# Tuning a nanobody against a Paenibacillus DUF1617 protein

The starting design was a 117-residue nanobody modelled against a mostly helical face of its target, a DUF1617 domain-containing protein from Paenibacillus. All structures and binding outcomes here were computed, not measured.

Target sequence: MKIKKFELEPFISYLHSLRLDRVDSRMRSRFKKILIDKYQVFTDELREINVDYTVKDSSGDPIIENDKWIFENNDERLKEIQDLSFEEIYIEQNEENKKMLLSVKESVLNRGPSELEGKDADVYDCLAEIVEQITYEDQ

Starting nanobody: QLQLVESGGGLVQAGGSLRLSCTASGSYDMMGWFRQGPGKEREFVASITTEGGTAYYVDSVKGRFTISRDNAKNTLYLQMNSLKSEDTAVYYCAALTEDDGRFIRHWGKGTRVTVSS

The two are predicted to dock like this:
Amino acid sequence: MKIKKFELEPFISYLHSLRLDRVDSRMRSRFKKILIDKYQVFTDELREINVDYTVKDSSGDPIIENDKWIFENNDERLKEIQDLSFEEIYIEQNEENKKMLLSVKESVLNRGPSELEGKDADVYDCLAEIVEQITYEDQ
Amino acid sequence: QLQLVESGGGLVQAGGSLRLSCTASGSYDMMGWFRQGPGKEREFVASITTEGGTAYYVDSVKGRFTISRDNAKNTLYLQMNSLKSEDTAVYYCAALTEDDGRFIRHWGKGTRVTVSS
């Protein structure tokens, strides 16, 4: 299954909010750890882009105004961030992952709030599309 | 919460033109258009930054498509000229917002563009 880097945080947050029985909760926690590890790599990559675009002082340190870094070429910085955020991570649908992924699919689709609106509905539609990629042949 | 409202999709003959619009309900750092063709993944088309106004395009639309903004109306435009059958897709308005080092992607519901021969 493919997940875009910008989808990682909403996915982790939604999984965290779910009320699950003990078996499904363990599967959610195992999957959430995989996503958190990938999210940490993504945040490190974002920091690297941001550092590359900081204006430096004479010592080579980023200049800070009003508790924020000052960027040069900010339009290019935003474009690189956009491109990075659309890169995909891959979670293999193998036999080892089968129980976990099928539990996560059921939980995401059916164990959240029965009524959704606004931003929460948009997040659900996105995550539902992602977990629908989970397709084991013996179903 | 940032809302994106799209319009301007439709059926058009090859070589024709369409103009897509997207109105945002709030602030953003970058806006753009992505598209999803039949059996394809969603792909980047064009984007423009709020402050600098720099436009970026995928190579396949350079010289045919023009992205622009009306700041007073908080509206993004995509002028699509010399349309080809390969431009047939659902076009999604998208916004990027930055808050405390976090980047949040916002999507419109999409508008369908069909290019007939």

Residues are numbered sequentially along each chain, not by an antibody scheme.

The nanobody lay along the target helix running from D75 to F86. At one end, its T49, T54 and Y56 hydrogen-bonded to target D75. In the middle, its D29, M30 and F44 covered the target's L78 and K79, while its F103 rested against target L46 and I81. At the other end, its F34, R105 and W107 gathered around the target's aromatic F6 and F86. Salt bridges joined nanobody E41, E98 and R102 to target K2, R77 and E9, respectively.

Each mutant was made from the best nanobody so far, called the template, and compared with it.

## G52Y

The first mutation put tyrosine in place of G52, which only grazed target D75. G52Y was predicted to weaken the complex and was set aside. The mutant could not be placed reliably on the target, so no contacts explained the loss.

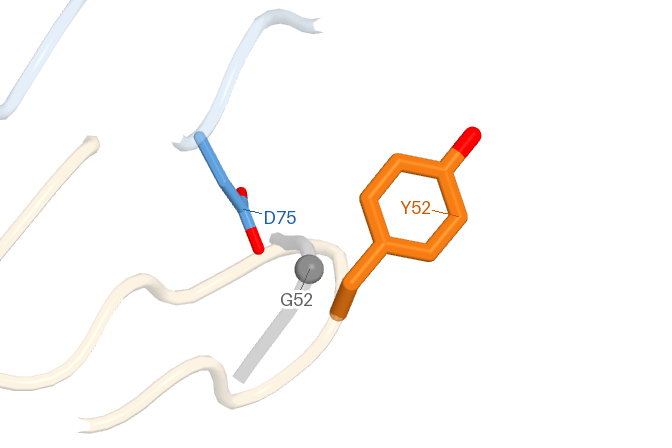
G52Y beside target D75, with the old residue in gray, the new side chain in orange and the target in blue. Here and below, any dashes link polar atoms that lie close in one sampled model; a bond that most other predictions lack is treated as absent in the text.

## E98H

Histidine replaced E98, the salt-bridge partner of target R77. This amounted to a large downgrade in predicted binding, and glutamate stayed. No dependable pose emerged, but histidine is mostly uncharged at neutral pH and probably could not replace the attraction to arginine.

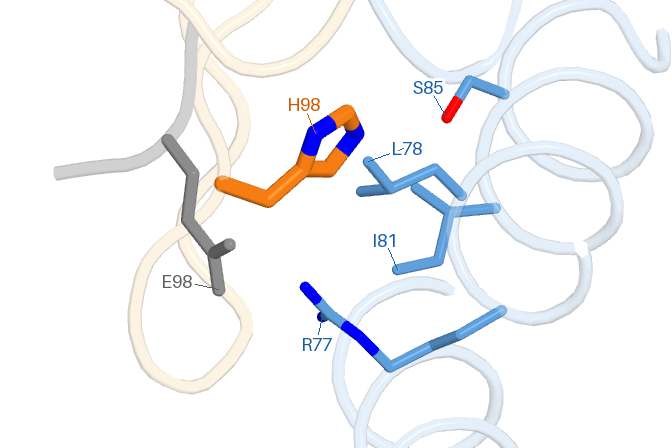
E98H with target R77, L78, I81 and S85.

## G52I

Next, G52, at the edge of target D75, became the branched, hydrophobic isoleucine. The computed consequence was poorer binding, so the template was unchanged. The pose was again uncertain. Isoleucine restricts the backbone much more than glycine does, which may have disturbed the loop.

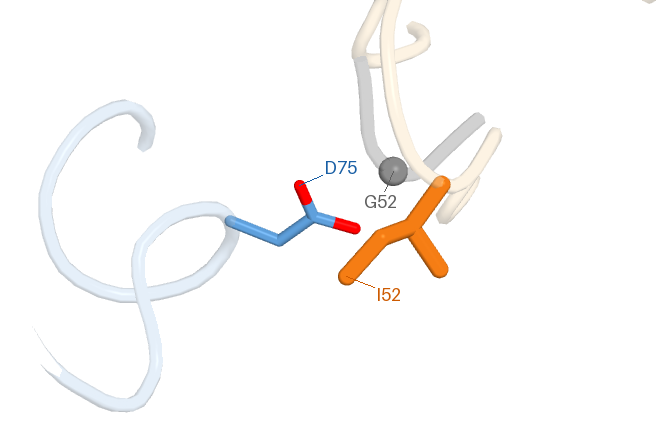
G52I beside target D75.

## F103Y

Tyrosine added a hydroxyl to F103, whose ring lay against target L46 and I81. The mutation was expected to weaken the complex greatly and was dropped. Without a trustworthy pose, one can only infer that a longer ring with a polar tip suited this greasy patch poorly.

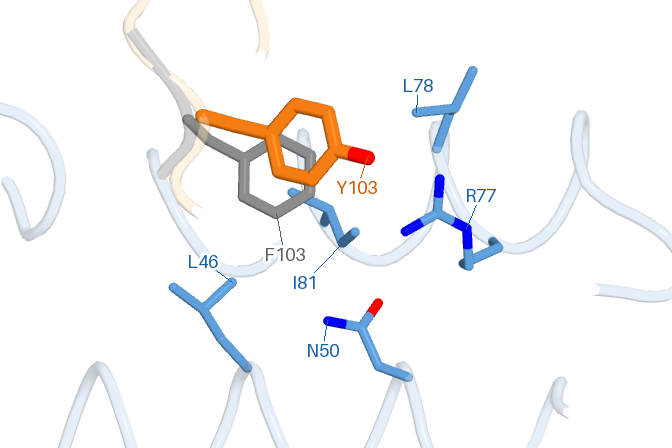
F103Y laid onto the template's pose, with target L46, N50, R77, L78 and I81.

## G52R

Arginine brought a positive charge to position 52, where glycine brushed the target's acidic D75. It proved a major downgrade in modelled binding and was not kept. No clear binding geometry emerged, and an opposite charge nearby was apparently too little to make up for losing glycine.

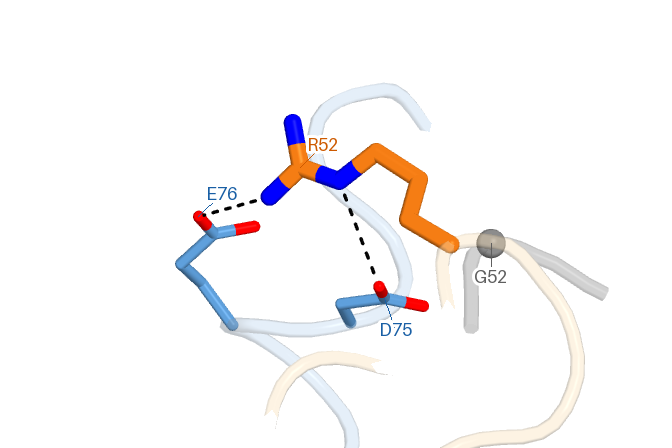
G52R near target D75 and E76.

## L96N

L96, in slight contact with target L78 and I81, became the similarly sized but polar asparagine. Predicted binding fell sharply, and leucine stayed. The mutant's position was unresolved. Leucine may have supported its own loop or helped keep water from the hydrophobic contacts, despite touching the target so lightly.

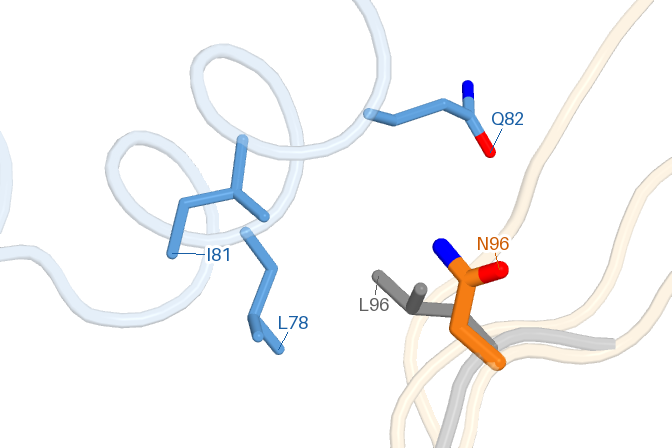
L96N laid onto the template's pose, with target L78, I81 and Q82.

## T54R

Arginine replaced T54, which sat against target D75 and hydrogen-bonded to it. The complex was predicted to be much weaker, so the template stood. There was no reliable structure to inspect, but a long, charged side chain may have been hard to fit among the nanobody residues already surrounding that aspartate.

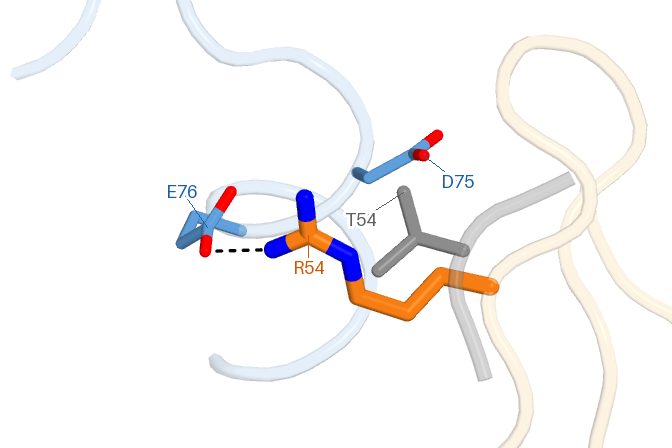
T54R near target D75 and E76.

## M30L

M30, which touched target L78, K79 and Q82, became leucine. This counted as a downgrade in computed binding, and methionine was retained. Leucine still met target L78 and Q82 but no longer reached K79. Its shorter, branched shape probably followed the helix surface less well than flexible methionine did.

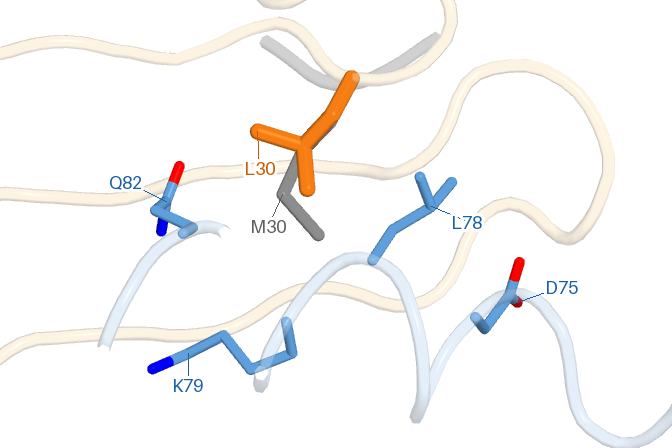
M30L with target D75, L78, K79 and Q82.

## F103A

Alanine removed the ring that F103 pressed against target L46 and I81. Modelled binding became far worse, and the mutant was discarded. Its pose was uncertain, though a lone methyl group was plausibly too small to cover those two hydrophobic residues.

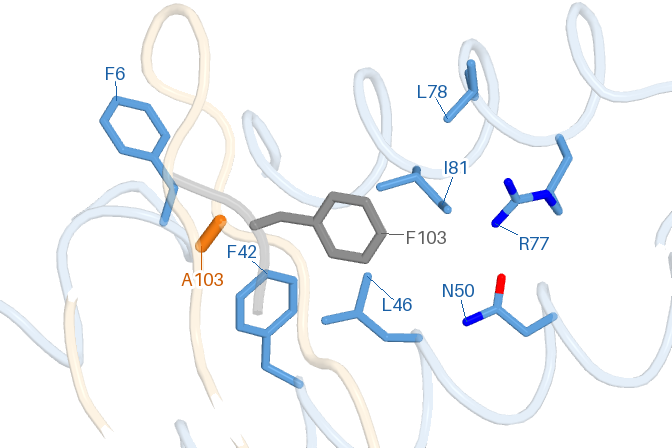
F103A with target residues including F42, L46, L78 and I81.

## R102P

Proline replaced R102, which formed a salt bridge with target E9. R102P was expected to weaken the complex severely and went no further. No convincing pose was found. Proline both removes the charge and constrains the backbone, and either could have been responsible.

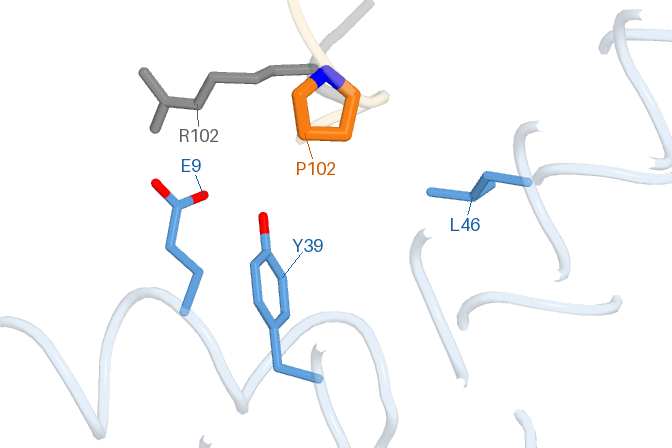
R102P laid onto the template's pose, with target E9, Y39 and L46.

## G52A

Alanine added just a methyl group to G52, on the fringe of target D75. The prediction was a steep downgrade, and glycine stayed. This mutant also lacked a settled pose. Since small and large replacements had all fared badly, bulk alone was an unlikely cause. The loop may need a backbone shape that only glycine adopts easily.

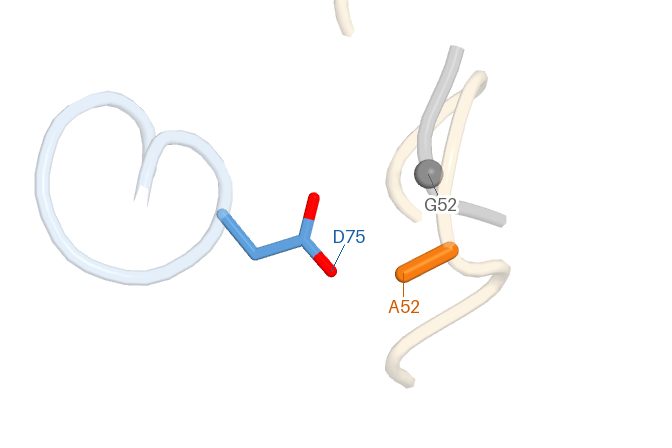
G52A beside target D75.

## F103V

Valine put a compact, branched side chain where F103 met target L46 and I81. Predicted binding improved greatly, and this mutant became the template.

V103 kept both contacts, and new packing appeared elsewhere: nanobody T49 against target L78, L96 against target Q82, and E98 against target I81. Valine seemingly offered enough hydrophobic surface for the patch, unlike alanine, while letting its neighbors settle closer to the helix than an aromatic ring allowed.

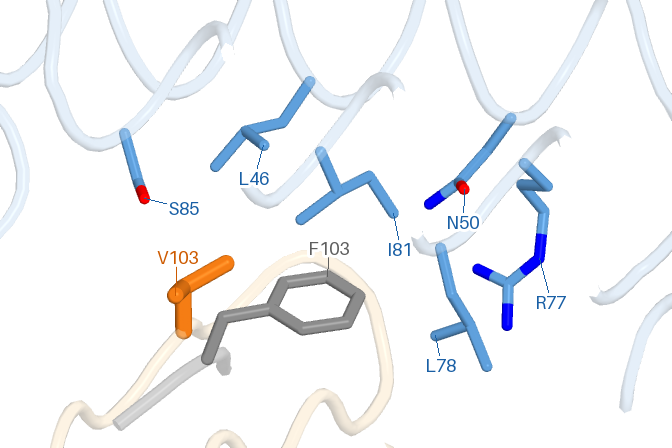
F103V with target L46, N50, R77, L78, I81 and S85.

## R105W

On the template carrying V103, tryptophan replaced R105, which lay against target F6 and F86 and hydrogen-bonded to target Q82. R105W was predicted to strengthen the complex and was carried forward.

W105 contacted target F6, Q82, S85 and F86, and its hydrogen bond went to S85. Nanobody F44 shifted from target K79 to Q82, while M30 lost touch with target K79 and L96 with target Q82. The broad indole ring probably matched the aromatic patch better than arginine, while its NH could still donate a hydrogen bond.

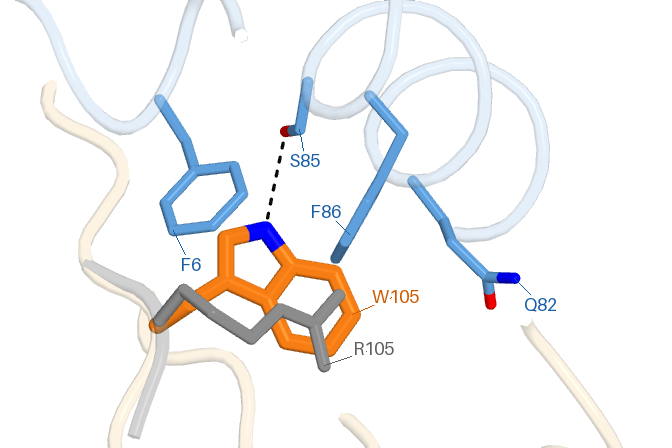
R105W with target F6, Q82, S85 and F86.

## V103G

With W105 in place, glycine removed the V103 side chain that touched target L46 and I81. This was a large downgrade in expected binding, so valine stayed. G103 made no lasting contact with the target. Nanobody E98 also lost its packing against target I81, and R102 its salt bridge to target E9, suggesting that valine had anchored the surrounding loop.

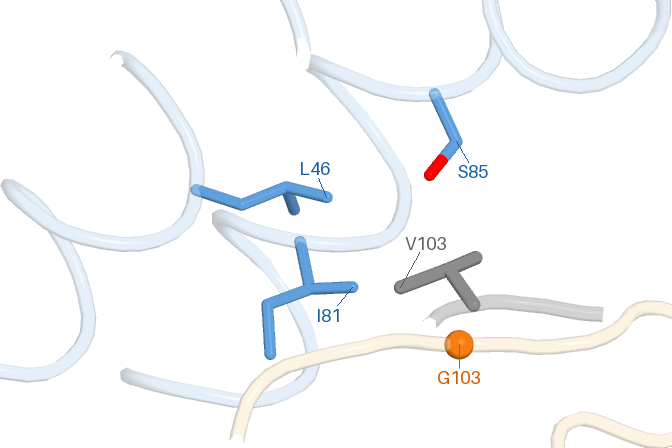
V103G with target L46, I81 and S85.

## T54Q

The longer, neutral glutamine replaced T54, which touched and hydrogen-bonded to target D75. Computed binding held about level, and the template kept threonine. Q54 still leaned on the aspartate but lost the hydrogen bond. That bond therefore looked dispensable, which suggested that arginine's earlier trouble came from its size or charge.

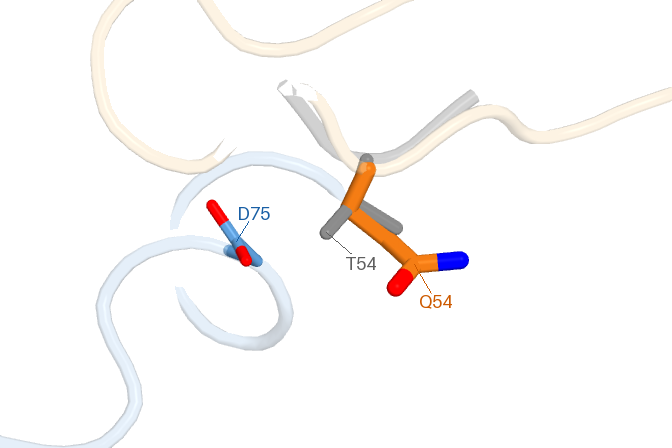
T54Q beside target D75.

## The final design: F103V and R105W

The best design carried F103V and R105W and was predicted to bind far better than the starting nanobody. Its interface was modelled with confidence, retaining the original salt bridges and showing another between nanobody K109 and target D122.

Final nanobody: QLQLVESGGGLVQAGGSLRLSCTASGSYDMMGWFRQGPGKEREFVASITTEGGTAYYVDSVKGRFTISRDNAKNTLYLQMNSLKSEDTAVYYCAALTEDDGRVIWHWGKGTRVTVSS

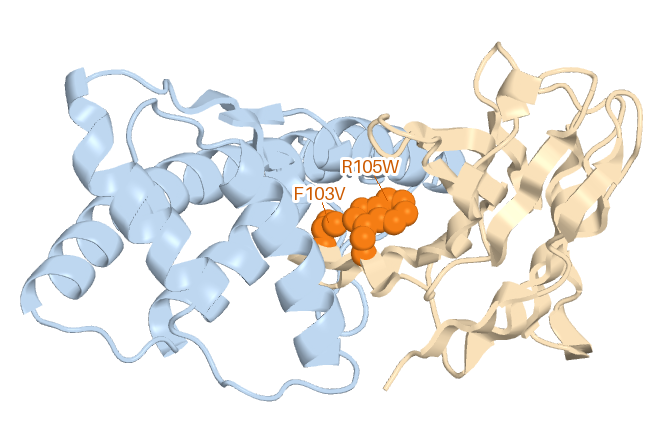
The final complex, with the target in pale blue, the nanobody in pale orange and its V103 and W105 side chains as orange spheres.

## What this target wants from a binder

The predictions favored a good fit at two hydrophobic patches. Against target L46 and I81, nanobody position 103 did best with compact valine: phenylalanine and tyrosine appeared too large, alanine and glycine too small. Against target F6 and F86, position 105 did better with tryptophan, which combined aromatic packing with a hydrogen bond to target S85, alongside the nanobody's F34 and W107.

Around those patches, the predictions favored keeping the nanobody's acidic E98 opposite target R77 and its basic R102 opposite target E9, along with flexible M30, hydrophobic L96 and a neutral polar residue at 54. They argued against every side chain tried in place of G52, and against adding arginine at 52 or 54 simply because the target's D75 lay nearby.